Researcher: An arginine stands out on the target's helical face, met by an aspartate and a tyrosine from an antibody Fv. The target is a HicB-like antitoxin domain-containing protein from unclassified Betaproteobacteria.

Target sequence: MDRPVVSLTAVFLKGKHGGYVGFVEELPNVNSQGQTIDEARDNLQRLAAVVFEEERAQSAELLEGKDVVREQFQVEIPRA

Starting Fv: VH: EVQLQQSGPVLVKPGASVKISCKASGYNFTFGPIHWVRQSNGKSLEWIGRILPRDSDTSYKHNFKDKASLTVDKSSSTAYMELHSLTSEDSAVYYCARLMLAYWGQGTTLTVSS VL: QAVVTQESALTTSPGETVTLTCRSSTGAITTDNYANWVQEKPDHLFTGLIAGTTTRVPGVPARFSGSLIGDKAALTITGAQTEDEAIYFCALRYSKNWVFGGGTKLTVL

The predicted pose of the binder on its target:
Amino acid sequence: MDRPVVSLTAVFLKGKHGGYVGFVEELPNVNSQGQTIDEARDNLQRLAAVVFEEERAQSAELLEGKDVVREQFQVEIPRA
Amino acid sequence: EVQLQQSGPVLVKPGASVKISCKASGYNFTFGPIHWVRQSNGKSLEWIGRILPRDSDTSYKHNFKDKASLTVDKSSSTAYMELHSLTSEDSAVYYCARLMLAYWGQGTTLTVSS
Amino acid sequence: QAVVTQESALTTSPGETVTLTCRSSTGAITTDNYANWVQEKPDHLFTGLIAGTTTRVPGVPARFSGSLIGDKAALTITGAQTEDEAIYFCALRYSKNWVFGGGTKLTVL
Repeated sequence: MDRPVVSLTAVFLKGKHGGYVGFVEELPNVNSQGQTIDEARDNLQRLAAVVFEEERAQSAELLEGKDVVREQFQVEIPRA
Repeated sequence: EVQLQQSGPVLVKPGASVKISCKASGYNFTFGPIHWVRQSNGKSLEWIGRILPRDSDTSYKHNFKDKASLTVDKSSSTAYMELHSLTSEDSAVYYCARLMLAYWGQGTTLTVSS
Repeated sequence: QAVVTQESALTTSPGETVTLTCRSSTGAITTDNYANWVQEKPDHLFTGLIAGTTTRVPGVPARFSGSLIGDKAALTITGAQTEDEAIYFCALRYSKNWVFGGGTKLTVL
């Protein structure tokens, strides 16, 4: 099964006590950290993937036993 | 980072009820479910149910729906599992988990003994 | 109810590649089963390794990978380390429920 891909914006900044904090600008509750930007990015990407998998699982639960129509659609996300 | 801190071990007599807590930190408490799992003496893991902290919506495995009651307190970022009508068969280590089963609490040992 | 089956025990050596498998009684495992792999170390320490079939949880070493192989879910440890000696559980989602396998005891000698 093909994995959907969504383009999001990662933001990285220096942490208070060294290292880096990264977060998804569109979903800032998705955040992580690392000693380098590369580490923070990897952790952020993996956390975001887990969050999307969790949301997909919750959606499947909501839809259990229902007759549904699926379609793809796209939305523009306002620029910051 | 994502952390789950559970309440300490409990020793009770058959027929009692207990309430186990799971304090979440490092991730938005209201974002996504908190799962509860137990490990019975000797190995097996059983999923008990989950609660959505945002609206307290619950879902239970069938054999636990009269055994467990899940609640949350959003102001303290804490989930609770109350276990009812305990028997020795309920002796186990109980865990909370989040983000599917990616992050786990340290476990709460429940001993039900006459 | 679905039964999830794992090898009861496997032995490997440091530096070797080992693959643990997870089988569903209901048929082929797909990404809709959201296979998770969880490591149990002594004193009841549980750590998530793989979420949703292939996604490595933040902070988990790169030697751990998850995949689907044939009808099974798989956890592969590429270059096993002595600290990887542990019990490994898979968990599969069926509708509203999660079902755990019996766990694989991995020994690293």

Modeller: Every structure and outcome here is computed, with no experimental confirmation. H: and L: mark the binder's heavy and light chains, each numbered sequentially; unprefixed residues, like that arginine, Arg56, are the target's. Each step edits the template, the best design so far.

Researcher: Take H:Arg50 to Asn with L:Gly52 to His. Stronger predicted binder, weaker, or no change?

Modeller: Weaker, with no reliable placement on the target. H:Arg50 in CDR-H2 forms a salt bridge with Glu61, which a short, neutral asparagine cannot reproduce. L:Gly52 only grazes Glu53. Lost charge pairing is a plausible cause, but the edits aren't separated.

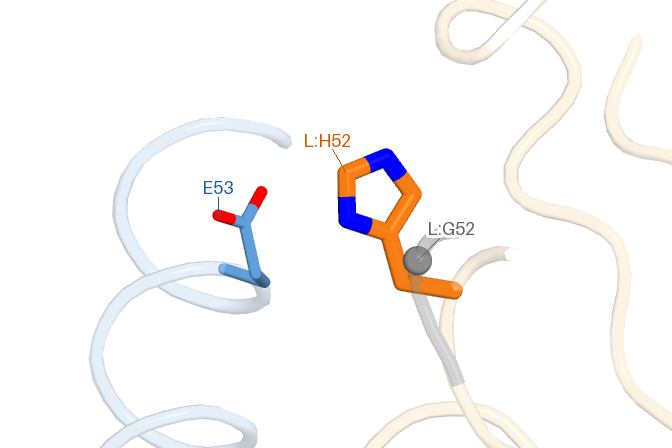
L:Gly52 to His near Glu53, with the old side chain gray, the new one orange and target residues blue. Each close-up shows one of several predicted models, with close polar atoms joined by dashes; the description keeps to bonds found in a majority of the models.

Researcher: Any predicted binding penalty from L:Asp32 to Ala with L:Tyr34 to Phe?

Modeller: None, and no bonus either. These CDR-L1 edits remove the aspartate's salt bridge and the tyrosine's hydrogen bond to Arg56. Phenylalanine still rests against Arg56 and Ala57, though not Glu53. L:Arg93 loses its packing with Ala57, while H:Phe31 gains Glu55. Ring contact may matter more here than the polar bonds.

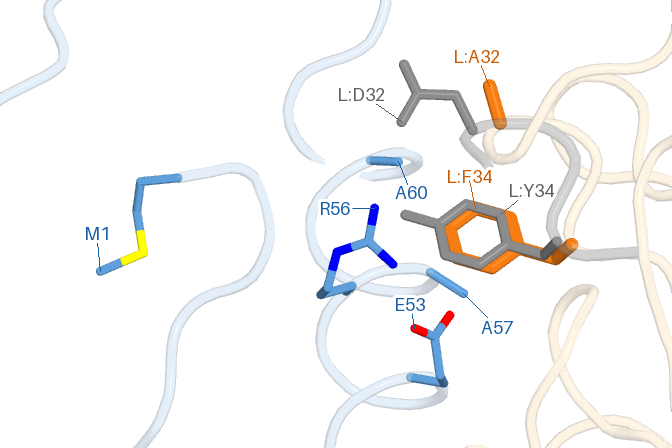
L:Tyr34 to Phe and L:Asp32 to Ala, with Glu53, Arg56 and Ala57.

Researcher: Where does H:Tyr103 to Ile with L:Pro58 to Leu stand against the template?

Modeller: Behind it in predicted binding, and its position is uncertain. H:Tyr103 in CDR-H3 only brushes Leu47, whereas L:Pro58 in CDR-L2 nestles against Asn43, Arg46 and Leu47. Leucine keeps the hydrophobicity but may lose the fit of proline's rigid ring.

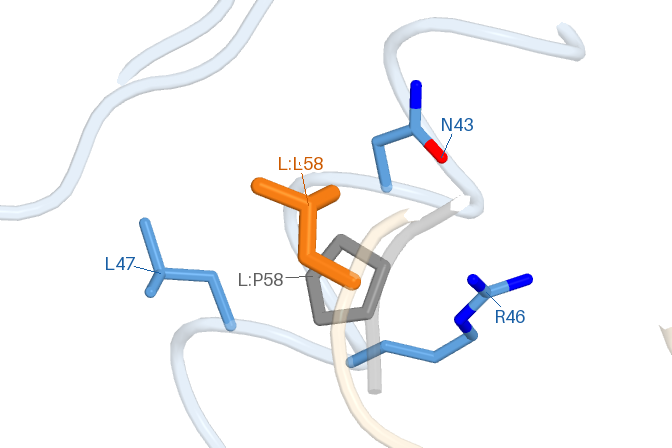
L:Pro58 to Leu beside Asn43, Arg46 and Leu47.

Researcher: With L:Tyr34 to Lys and L:Pro58 to Glu, is the modelled complex more or less stable?

Modeller: Less stable, again without a trustworthy arrangement. Flexible, charged side chains replace rings lying against the helix. Lysine could be repelled by Arg56, and glutamate may suit Leu47 poorly despite nearby Arg46. Either could be responsible.

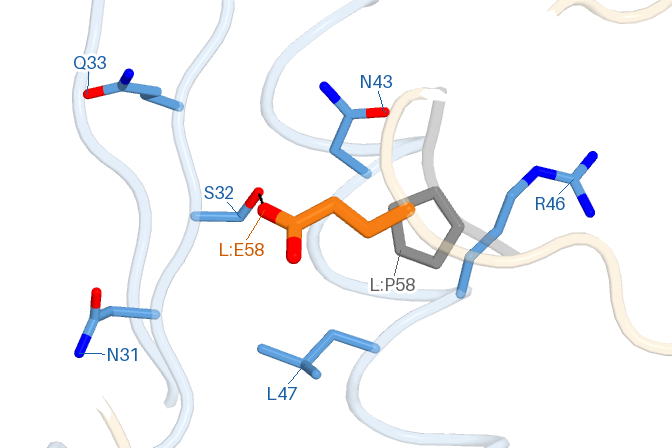
L:Pro58 to Glu, with Asn43, Arg46 and Leu47 among the residues shown.

Researcher: How would you class L:Gly52 to Arg with L:Arg93 to Lys: stronger, weaker or unchanged?

Modeller: Essentially unchanged in the prediction. L:Arg52 gains a salt bridge with Glu53 but sits near the like-charged Arg56. In CDR-L3, L:Lys93 trades the arginine's packing and hydrogen bond at Ala57 for a salt bridge with Glu61. L:Tyr34 loses Glu53 and bonds to Ala57's backbone. Gains and losses seem to cancel.

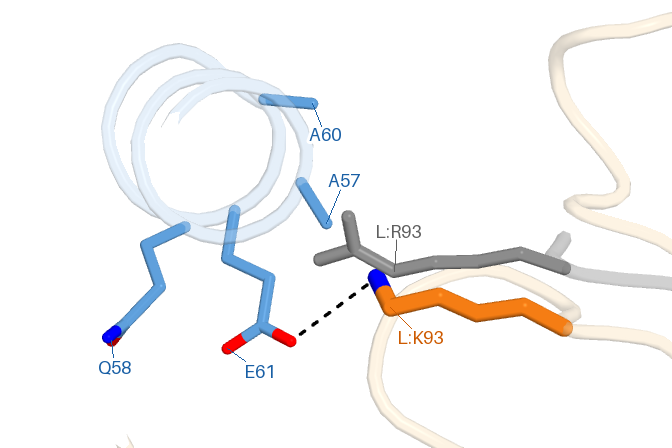
L:Arg93 to Lys near Ala57 and Glu61.

Researcher: Do H:Pro33 to Val and H:Leu99 to Pro carry a penalty?

Modeller: Neither penalty nor bonus is predicted. Valine in CDR-H1 keeps proline's contacts with Glu54 and Gln58. H:Pro99 settles onto the hydrophobic Leu47, Val50 and Val51, which leucine only skims. H:His35 gains a hydrogen bond to Glu54, but H:Tyr27 loses Val51, perhaps offsetting the gains.

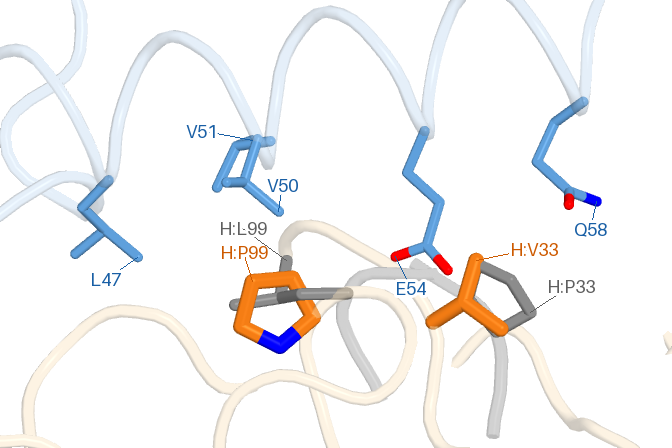
H:Leu99 to Pro and H:Pro33 to Val, with Leu47, Val50, Val51, Glu54 and Gln58.

Researcher: Where do H:Pro33 to Ala and L:Lys96 to Gly leave the design?

Modeller: Level with the template in predicted binding. Alanine gives up packing against Glu54 and Gln58 but makes a backbone hydrogen bond to Glu54; unlike proline, it has an amide hydrogen to offer. Glycine in CDR-L3 loses most of lysine's contact with Glu61, and L:Tyr34 slips off Glu53. Neither original side chain looks essential.

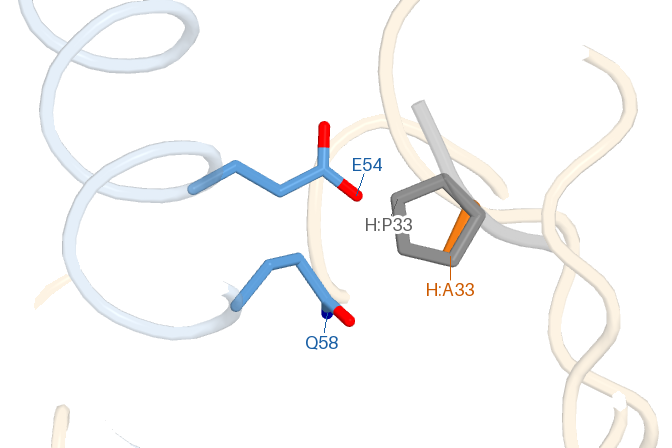
H:Pro33 to Ala beside Glu54 and Gln58.

Researcher: Would H:Ser56 to Gly with L:Tyr34 to His make the complex more or less stable?

Modeller: About equally stable, as computed. H:56 has no lasting target contact either way. Histidine lets go of Arg56, but lies against Glu53 and Ala57 and hydrogen-bonds to Glu53. Like phenylalanine, it suggests that other flat rings can serve here.

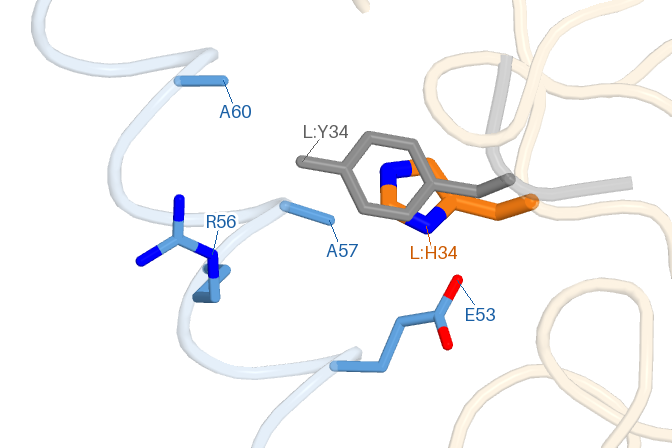
L:Tyr34 to His, with Glu53, Arg56 and Ala57.

Researcher: Which bin for L:Thr31 to Asp with L:Thr55 to Val: stronger, weaker or no change?

Modeller: A stronger predicted binder, so this becomes the template. L:Thr31 hardly reaches Arg56; aspartate forms a salt bridge with Arg3 and a backbone hydrogen bond to Arg56. In CDR-L2, valine swaps threonine's hydroxyl for a methyl and extends contact from Val50 to Ala49. L:Tyr34 also bonds to Ala57's backbone, while H:Met100 loses packing with Glu54. Both edits suit their surroundings, so the credit is unassigned.

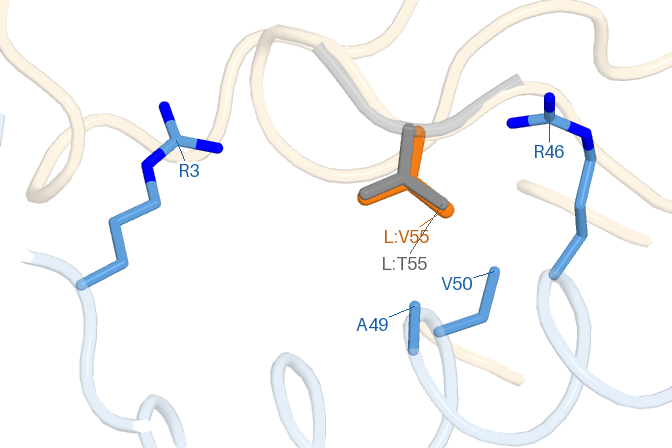
L:Thr55 to Val beside Ala49 and Val50, with Arg3 and Arg46.

Researcher: Is there a binding cost to L:Asp32 to Gln with L:Lys96 to His?

Modeller: Yes, a predicted penalty. Glutamine loses the salt bridge and scarcely meets Arg56. Histidine still contacts Glu61 but is mostly uncharged. Yet alanine and glycine are tolerated at these positions in the earlier template, so lost charge alone doesn't explain the result.

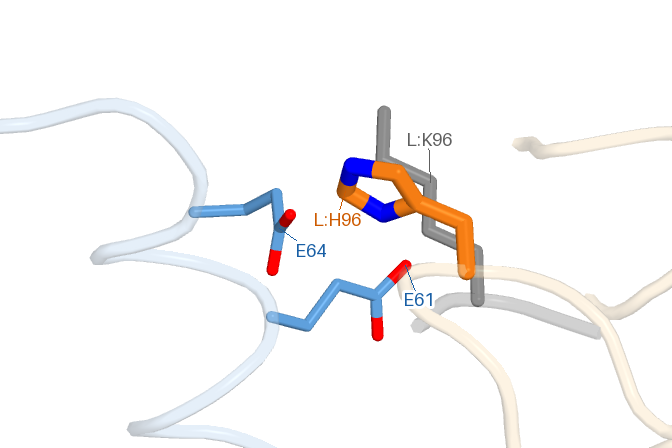
L:Lys96 to His near Glu61 and Glu64.

Researcher: How does H:Pro33 to Ala, now with L:Ser95 to Asn, compare with the template?

Modeller: They come out level in the prediction. Alanine again exchanges packing for a backbone hydrogen bond to Glu54. In CDR-L3, asparagine touches Glu64 without serine's hydrogen bond, which suggests that this bond at the site's edge contributes little.

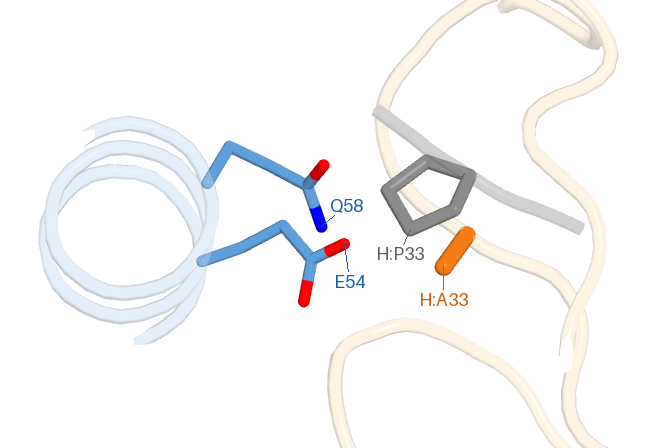
H:Pro33 to Ala, with Glu54 and Gln58.

Researcher: What do H:Leu99 to His and H:Met100 to Tyr do to the complex's stability?

Modeller: It is predicted to be far less stable, with no dependable docking. H:Leu99 borders the hydrophobic patch, and H:Met100 lies against Glu53 with a backbone hydrogen bond to Glu54. Since proline fits at H:99, leucine itself seems dispensable, but bulky, polar rings may crowd this part of CDR-H3.

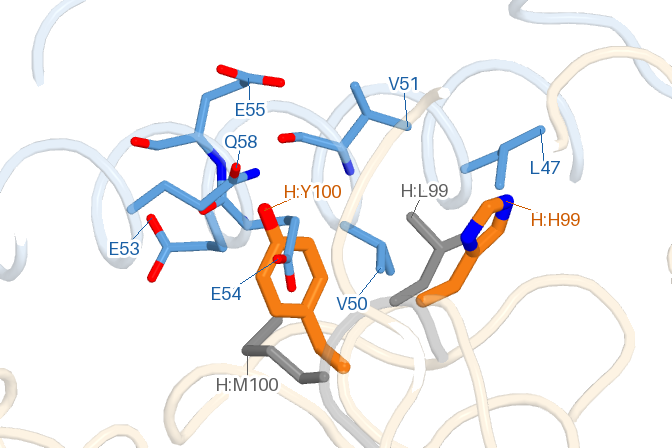
H:Met100 to Tyr and H:Leu99 to His, laid onto the earlier design's pose near Leu47, Val50, Glu53 and Glu54.

Researcher: Stronger, weaker or unchanged for H:Ala102 to Arg with H:Tyr103 to His?

Modeller: A much weaker predicted binder, whose placement is unresolved. The original residues only lightly touch Val50 and Leu47. A long, charged side chain and a more polar ring probably suit that greasy surface badly, though they could also disturb the loop.

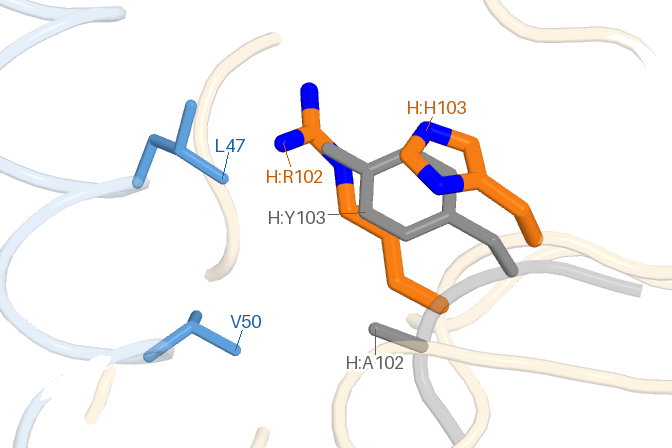
H:Ala102 to Arg and H:Tyr103 to His, laid onto the earlier design's pose beside Leu47 and Val50.

Researcher: Any penalty from H:Asp55 to Asn with L:Arg56 to Glu?

Modeller: None; the prediction is a bonus, and both edits join the template. L:Arg56 presses against the target's Arg46, positive against positive. Glutamate keeps that contact and turns repulsion into a salt bridge, while L:Val60 gains a backbone hydrogen bond to Arg46. H:55 has no persistent contact before or after, so the charge reversal is the likelier cause.

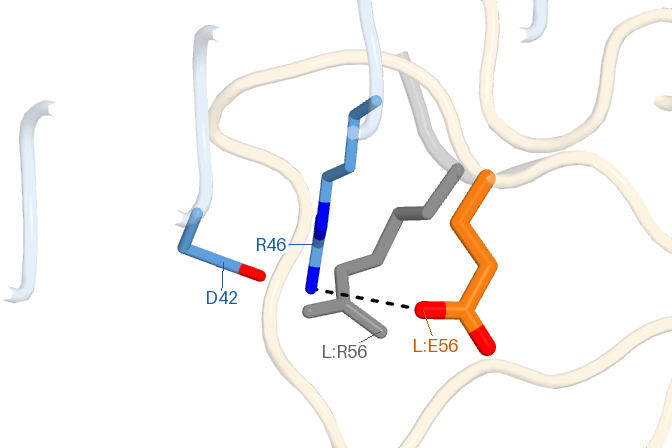
L:Arg56 to Glu, with Asp42 and Arg46.

Researcher: Where does L:Tyr34 to Lys with L:Glu56 to Arg stand?

Modeller: Far behind the template in predicted binding. The repulsion with Arg46 returns. Lysine pairs with Glu53 and still touches Ala57, but replaces tyrosine's packing and hydrogen bonds at Arg56 with a like charge. L:Asp31 and L:Asp32 lose their bonds to Arg56, and H:Asn28 leaves Asn29. Positive charge beside both target arginines appears to outweigh the new salt bridge.

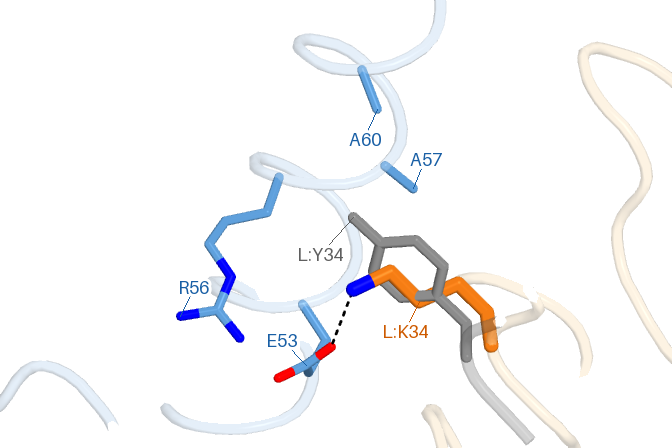
L:Tyr34 to Lys, with Glu53, Arg56 and Ala57.

Researcher: With H:Asn28 to Asp and H:Ser59 to Ile, is the complex more or less stable?

Modeller: More stable in the model, so both are kept. Aspartate in CDR-H1 loosens the contact with Asn29. H:Ser59 no longer has its starting hydrogen bond to Glu61, and isoleucine only brushes that residue. L:Lys96 gains Glu64, but H:Asp57 approaches the like-charged Glu61. These contacts don't explain the improvement.

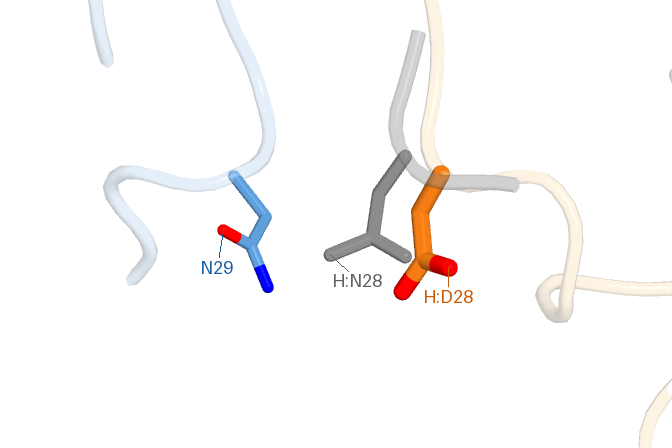
H:Asn28 to Asp near Asn29.

Researcher: How do you sort H:Gly32 to Asp with L:Pro58 to Ile: stronger, weaker or no change?

Modeller: Much weaker, as predicted. Where glycine just grazes Glu54, aspartate pushes acid against acid. Isoleucine keeps Asn43 but loses Arg46 and Leu47. H:Phe31 leaves Glu54 and Glu55, and H:Tyr27 leaves Asn29, although H:Leu99 gains Val50 and Glu54. Repulsion and poorer fit may both contribute.

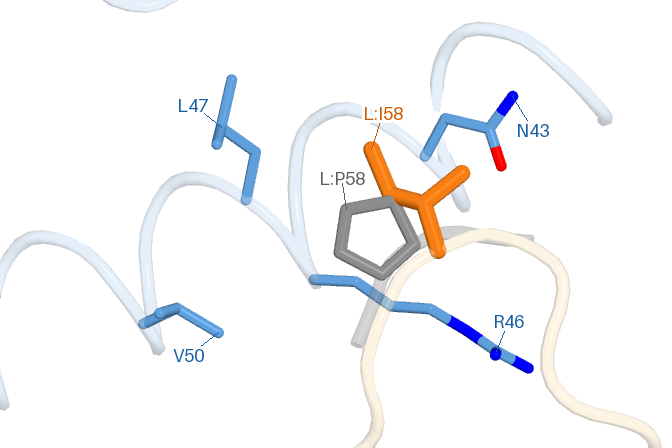
L:Pro58 to Ile, with Asn43, Arg46, Leu47 and Val50.

Researcher: Which design is best overall?

Modeller: The template carrying H:Asn28 to Asp, H:Asp55 to Asn, H:Ser59 to Ile, L:Thr31 to Asp, L:Thr55 to Val and L:Arg56 to Glu. Its predicted binding is far better than the start's, with moderate confidence in the interface.

Final Fv: VH: EVQLQQSGPVLVKPGASVKISCKASGYDFTFGPIHWVRQSNGKSLEWIGRILPRNSDTIYKHNFKDKASLTVDKSSSTAYMELHSLTSEDSAVYYCARLMLAYWGQGTTLTVSS VL: QAVVTQESALTTSPGETVTLTCRSSTGAITDDNYANWVQEKPDHLFTGLIAGTTVEVPGVPARFSGSLIGDKAALTITGAQTEDEAIYFCALRYSKNWVFGGGTKLTVL

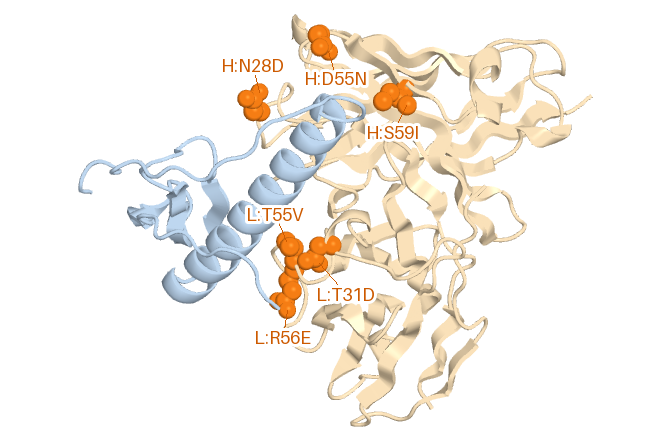
The final complex, target pale blue and binder pale orange, with changed side chains as orange spheres.

Researcher: What does this target want from a binder?

Modeller: The predictions favor acids facing its arginines: L:Glu56 at Arg46, and L:Asp31 and L:Asp32 around Arg56, although L:Asp32 is replaceable in one pairing. They favor a flat ring at L:34 against Ala57, and a basic H:Arg50 opposite Glu61. Along the hydrophobic stretch from Leu47 to Val51, they favor compact, nonpolar residues such as L:Val55 and L:Pro58; every variant lacking that proline fares worse. H:Met100 and H:Phe31 cover the region around Glu54, while H:33 accepts several small side chains.

They disfavor positive charge at L:34 or L:56, an acid at H:32, and bulky polar or charged replacements in CDR-H3. Because the edits come in pairs, each single-position preference remains an inference.